User: A tryptophan sits on a helix in the binding site of this target, an Atopobiaceae protein of unknown function. How does the nanobody meet it?

Target: MGAVNPDYYTQRKVEPIDVIERVCEGLDGRSAWLLGNVLKYALRAGYKTDDPTEDLTKAHNYAHRLVTGYWADE

Starting nanobody: QWQLVESGGGLVQAGGSLRLSCTASGFTFSSSWFLWYRQTAGNEREWVAYILASGSTSYADSVKGRFTISRDNAKNTVYLQMNSLKPEDTAVYYCAADDMTSSEPEHWGQGTPVTVSS

Backbone model:
């Protein structure tokens, strides 16, 4: 495949994993893992699921753990 | 079926080296994050290192410069090269994986024990 058109790059949709890794790069492992999962499930809930409640619940639980140090059901 | 299997642990003298392996099956290896944790009795698991899907790495301060995490996508395997080992590195080492493009939660291996004698 030939060189990518510059306009294509500037207009290309950003993939969820690119956003997640950009945000989390450089964080310590606990913070990176928790925040990465908040983003993973929040992005899924907004775009890729028929039932967003399950993904939002997962995102909430990881965010709760990140903020409090405890899982939401502890 | 998501599975992670750690190997390579054992007994080693201080100053020595070990290489741990974590072989993954049943998930998309190339889009997954891999992490190493370690745990001593009575304590929570301590993060050691991670490698992102992009290949970007990070290390806990206590192991920086001595441990190296790497991945071989062709073999579905993540490695932790542990050099200049100290008695305080004695722990059970766990591999964890999280496919950042999947609805599945993170997966953990069974752990591989490492003992560093003084």
């Amino acid at each position: 495949m030939g060189a990518v058109n510059p306009d294509y790059y500037t207009q290309r949709k950003v993939e969820p994993i690119d956003v997640i890794e950009r945000v989390c790069e450089g964080l310590d492992g606990r913070s990176a893992w928790l925040l990465g999962n908040v983003l993973k499930y929040a992005l899924r809930a907004g775009y890729k699921t028929d039932d967003p409640t399950e993904d939002l619940t997962k995102a909430h639980n990881y965010a709760h753990r990140l903020v409090t140090g405890y899982w939401a059901d502890e | 079926q998501w599975q992670l299997v750690e190997s390579g642990g054992g007994l080693v003298q201080a100053g020595g080296s070990l290489r741990l392996s974590c072989t993954a099956s049943g998930f998309t290896f190339s889009s997954s994050w891999f992490l190493w944790y370690r745990q001593t009795a009575g304590n929570e698991r301590e993060w050691v290192a991670y490698i992102l899907a992009s290949g970007s790495t990070s290390y806990a301060d206590s192991v920086k410069g001595r441990f190296t995490i790497s991945r071989d996508n062709a073999k579905n395997t993540v490695y932790l090269q542990m050099n200049s080992l100290k008695p305080e590195d004695t722990a059970v080492y766990y591999c964890a994986a999280d496919d950042m493009t999947s609805s599945e939660p993170e997966h953990w291996g069974q752990g591989t024990p490492v003992t560093v004698s003084s």

Advisor: CDR3 reaches that tryptophan, target Trp33, along with nearby Lys40 and Tyr41. The binder's own Trp33, in CDR1, lies against the target's helices, while CDR2 meets target Glu21 and the following loop. Numbering is sequential along each chain. All structures and binding effects here are computed, not measured.

User: What happens with L35N and Y50E?

Advisor: Binder Leu35 in CDR1 grazes target Gly29 and Trp33. Tyr50 in CDR2 hydrogen-bonds to the backbone of target Gly26 and Leu27 and rests against Gly29 and Ala32. Predicted affinity decreases sharply, and no reliable pose emerges. Losing the aromatic ring is a plausible cause, though the mutations are not separated.

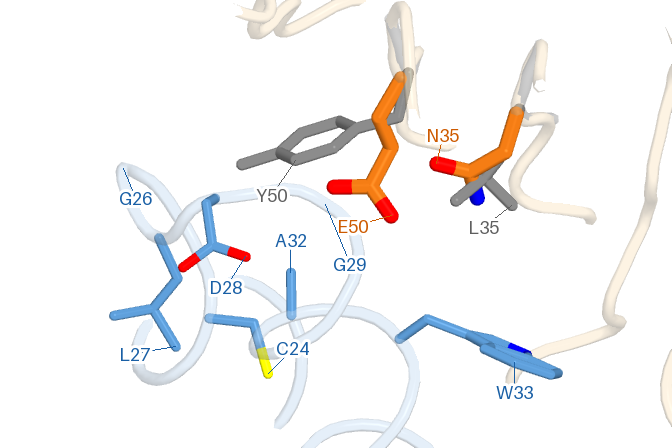
L35N and Y50E laid onto the earlier pose, with old side chains gray, new ones orange, and target residues, including Gly26, Leu27, Gly29 and Trp33, blue. Each close-up shows one of several predicted models, with close polar atoms joined by dashes; a bond that most other predictions lack is treated as absent in the text.

User: And S103T with E106D, in CDR3?

Advisor: Ser103 bonds through its backbone to target Tyr41 and Lys58, while Glu106 leans on target Trp33 and bonds to Tyr62. The pair is expected to hurt. This candidate cannot be placed confidently, so the cause is unclear.

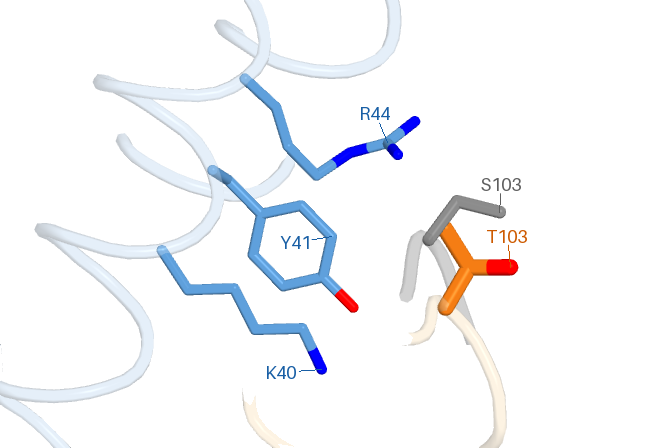
S103T beside target Lys40, Tyr41 and Arg44.

User: What about P105G with E106R?

Advisor: Pro105 in CDR3 only brushes target Tyr41, and Glu106 has the contacts just described. The modelled interface improves, making this the working design. Gly105 still brushes Tyr41, and Arg106 lies against Trp33 without the Tyr62 bond. Binder Tyr50 and Ser58 gain bonds to the target's backbone, while Asp98 loses its links to target Trp33, Asn37 and Lys40. Arginine may suit the aromatic ring, or glycine may let CDR3 resettle.

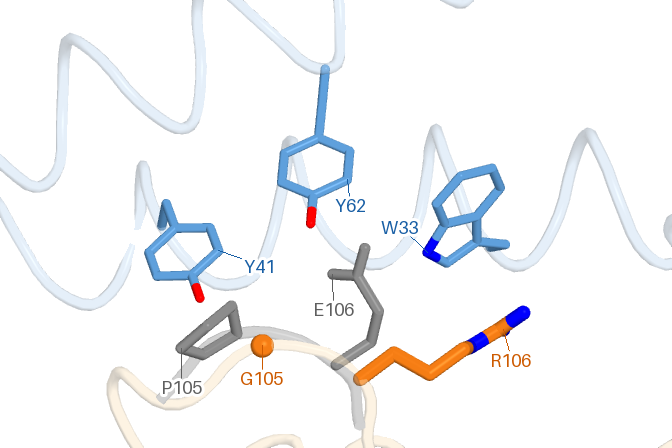
P105G and E106R with target Trp33, Tyr41 and Tyr62.

User: How does S58N fare?

Advisor: Ser58 in CDR2 bonds to the backbone of target Leu27. Predicted affinity increases, and the mutation is kept. Asn58 reaches the backbone of both Gly26 and Leu27, and binder Tyr50 regains a bond to Gly26. A somewhat larger polar side chain may fit this loop more closely.

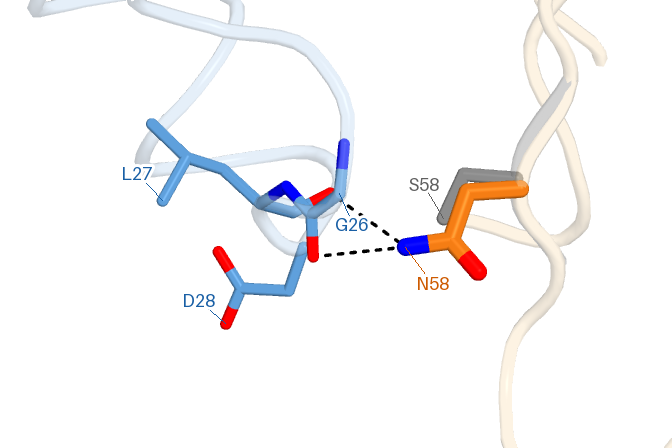
S58N beside target Gly26, Leu27 and Asp28.

User: What do S102Y and S103D do?

Advisor: These CDR3 serines bond through their backbones, Ser102 to target Lys40 and Ser103 to Tyr41 and Lys58. The change is computed to be unfavorable. Tyr102 merely skims target Lys40 and Arg44, Asp103 makes its backbone bond to Lys40 instead, and binder Glu104 loses its bonds to Lys40 and Tyr41. The loop seems to slip out of register.

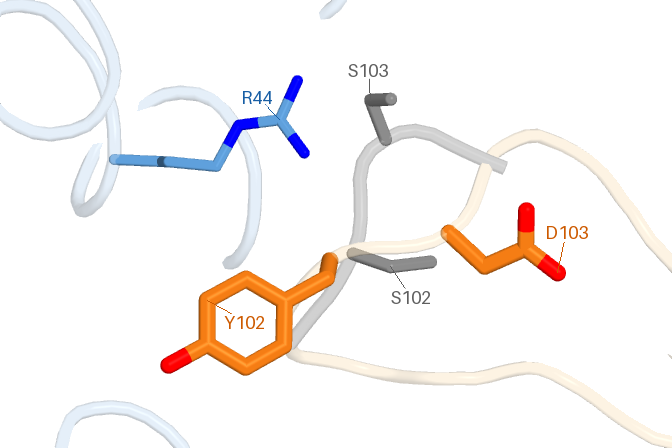
S102Y and S103D near target Arg44, with the old binder laid onto the new pose.

User: And M100L?

Advisor: Met100 in CDR3 nestles against target Ile17, Gly36 and Lys40. The modelled interface deteriorates badly. Leucine retains only the Ile17 contact, probably because its shorter, branched side chain lacks methionine's flexible reach.

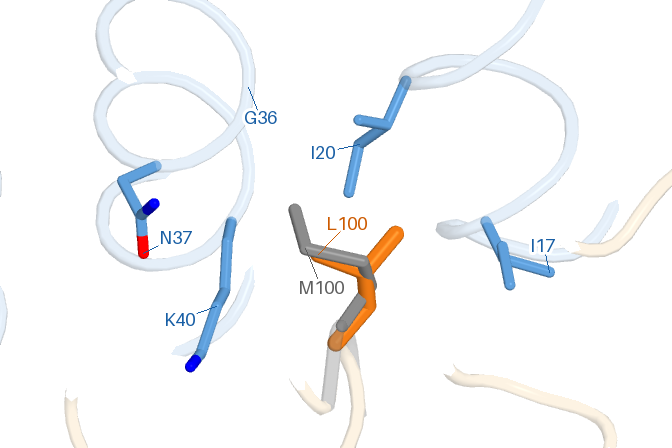
M100L among target Ile17, Gly36 and Lys40.

User: What about A53F?

Advisor: Ala53 in CDR2 makes a backbone bond to target Glu21. This mutation is predicted to destabilize the complex greatly. Phenylalanine presses against target Ile17 and Glu21, but the bond disappears, suggesting that the ring is too bulky for CDR2 to sit close.

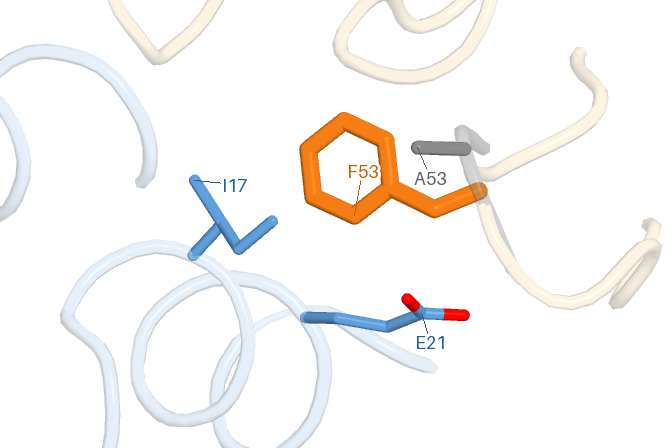
A53F beside target Ile17 and Glu21.

User: How does M100H compare with the working design?

Advisor: It replaces the methionine spanning target Ile17, Gly36 and Lys40. Predicted affinity decreases steeply, with no dependable pose. A rigid, polar ring is probably a poor substitute for a flexible hydrophobic chain.

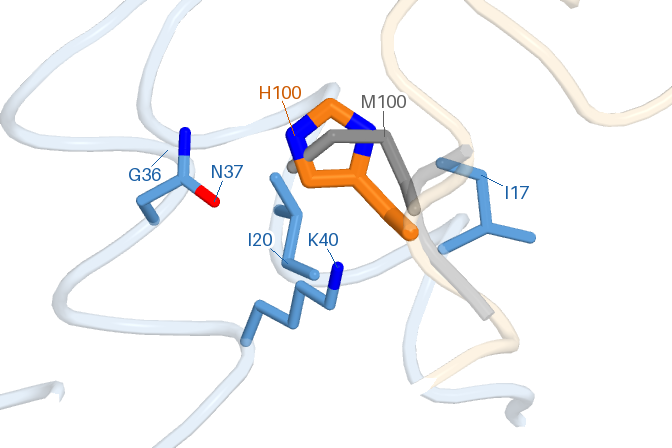
M100H with target Ile17, Gly36 and Lys40.

User: And D98I with S102M?

Advisor: Asp98 in CDR3 now only grazes target Trp33 and Asn37, and Ser102 has its backbone bond to target Lys40. Together the mutations are expected to hurt. Ile98 rests on Trp33, while the Met102 backbone bonds to target Arg44. Binder Ser103 and Glu104 also change partners, a rearrangement that may cost more than Glu104's new salt bridge to target Lys58 returns.

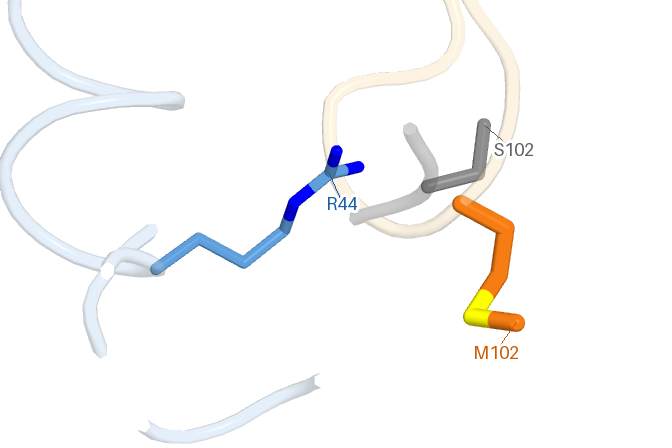
S102M near target Arg44.

User: What does Y50F do?

Advisor: Binder Tyr50 bonds to the backbone of target Gly26 and Leu27 and covers Gly29 and Ala32. Predicted affinity decreases. Phenylalanine contacts target Leu27, Asp28, Gly29 and Ala32 but makes no hydrogen bonds there, so the hydroxyl appears to matter.

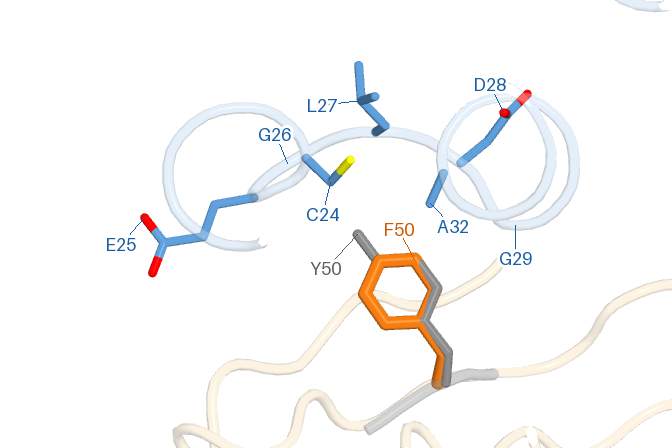
Y50F along target Cys24 through Gly29, with Ala32.

User: What about S54N with R106D?

Advisor: Ser54 in CDR2 bonds to target Glu21 through both backbone and side chain, and Arg106 lies against target Trp33. This candidate is computed to be unfavorable. Asn54 keeps the Glu21 bonds and reaches target Glu25, and binder Asp98 reconnects with target Asn37 and Lys40, but Asp106 hardly meets Trp33. Uncovering that ring may outweigh the gains, though neither mutation is tested alone.

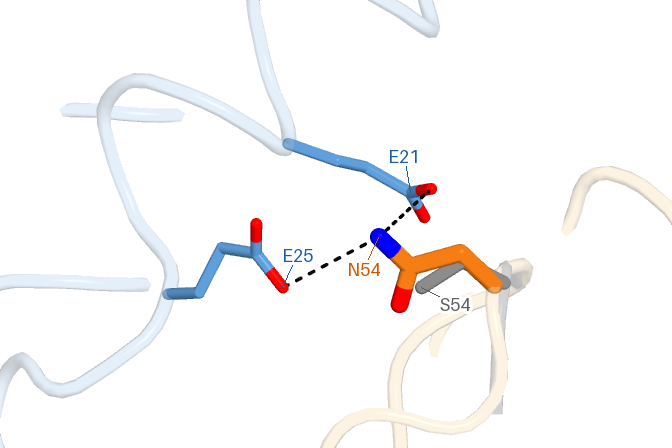
S54N beside target Glu21 and Glu25.

User: And A53V with D98N?

Advisor: Binder Ala53 has its backbone bond to target Glu21, while Asp98 lightly touches target Trp33 and Asn37. The pair is predicted to stabilize the complex, and both join the working design. Val53 keeps the bond and adds contact with target Ile17. Asn98 hydrogen-bonds to Trp33 and Asn37, and the backbone of binder Thr101 bonds to target Arg44. Modest hydrophobic bulk, a well-placed amide, or both could be responsible.

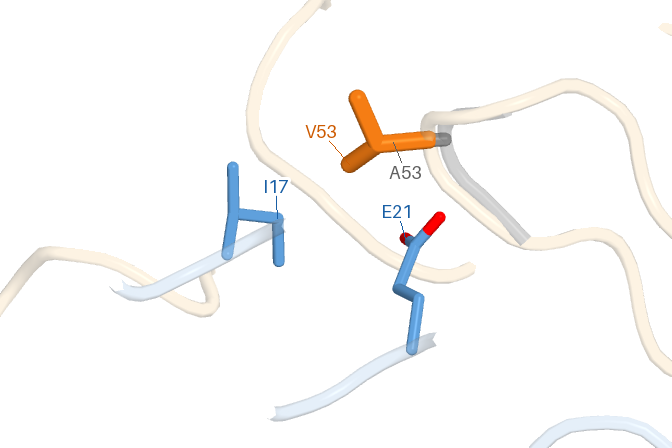
A53V beside target Ile17 and Glu21.

User: How do L52P and S102I fare?

Advisor: Leu52 in CDR2 rests against target Glu21, and the Ser102 backbone bonds to target Lys40. The modelled interface deteriorates severely, leaving no trustworthy pose. Proline may distort CDR2, and branched isoleucine may strain CDR3.

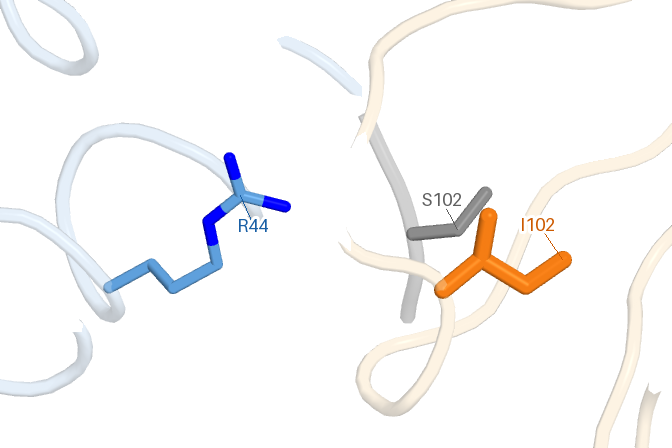
S102I near target Arg44.

User: What about L52D with N58I?

Advisor: Binder Leu52 contacts target Glu21, and Asn58 bonds to the backbone of target Gly26 and Leu27. These mutations are expected to hurt greatly, and the binder's placement is uncertain. Aspartate could repel Glu21, while isoleucine removes a polar group beside the loop.

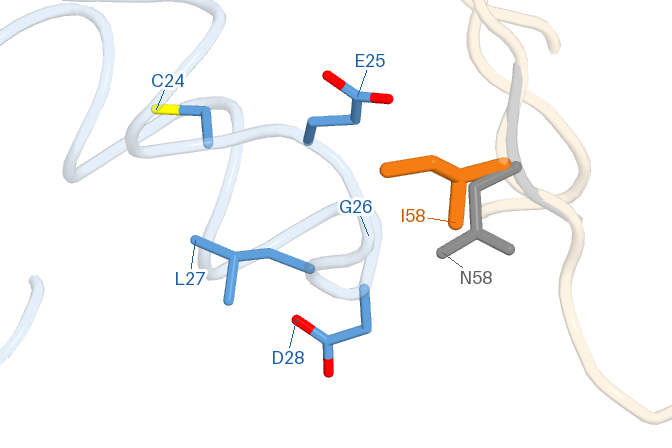
N58I laid onto the earlier pose, beside target Cys24 through Asp28.

User: And N58V with R106Y?

Advisor: Asn58 holds that same loop backbone, and Arg106 covers target Trp33. A large decrease in predicted affinity follows. Val58 touches target Gly26 without bonding, and Tyr106 still meets Trp33. Binder Tyr50 loses its bond to Gly26, as does Thr101 to target Arg44. Those indirect losses may contribute, but cannot be assigned to either mutation.

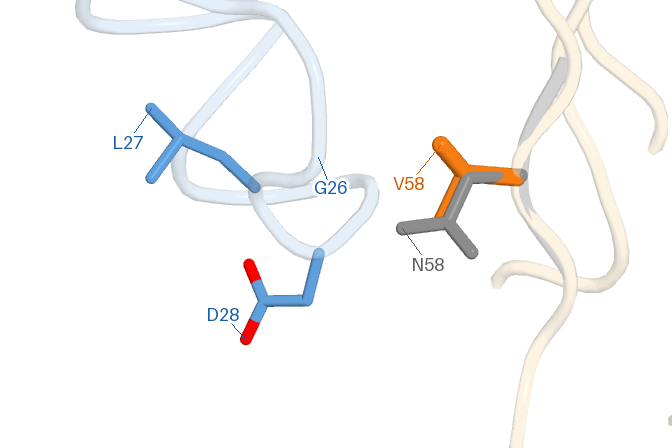
N58V beside target Gly26, Leu27 and Asp28.

User: What does N58T do?

Advisor: It again replaces the asparagine bonded to target Gly26 and Leu27. Predicted affinity is essentially unchanged, and the working design keeps Asn58. Threonine sits against Gly26 without those bonds, while binder Tyr50 gains one to the backbone of target Cys24. Asparagine's bonds therefore seem replaceable by other close contacts.

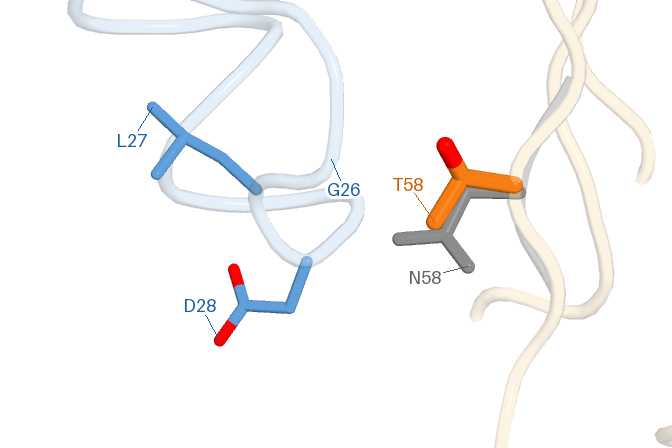
N58T beside target Gly26, Leu27 and Asp28.

User: Which candidate ranks highest overall?

Advisor: The one carrying A53V, S58N, D98N, P105G and E106R. It is computed to be far more favorable than the start, with a confidently modelled interface.

Final nanobody: QWQLVESGGGLVQAGGSLRLSCTASGFTFSSSWFLWYRQTAGNEREWVAYILVSGSTNYADSVKGRFTISRDNAKNTVYLQMNSLKPEDTAVYYCAANDMTSSEGRHWGQGTPVTVSS

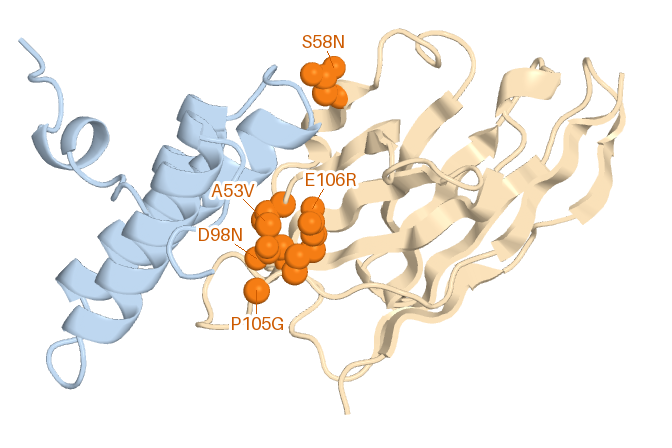
The whole final complex, with the target pale blue, the binder pale orange, and side chains that differ from the start as orange spheres.

User: What does this target want from a binder?

Advisor: The predictions favor flexible, hydrophobic Met100 against target Ile17, Gly36 and Lys40, and Tyr50 offering both ring and hydroxyl to the target's loop. Beside that loop, binder position 58 suits asparagine or threonine. Binder Trp33 and Trp47 supply further aromatic contact, though neither is varied.

On the less certain evidence of paired mutations, they favor Leu52, Val53 and Ser54 around target Glu21, and Asn98 and Arg106 at target Trp33, alongside binder Gly105. Serines at binder positions 102 and 103 seem to preserve backbone bonds to target Lys40, Tyr41 and Lys58.

The predictions argue against leucine or histidine at binder position 100 and phenylalanine at 50 or 53. More tentatively, they disfavor glutamate at 50, proline or aspartate at 52, purely hydrophobic side chains at 58, larger residues at 102 and 103, and aspartate at 106.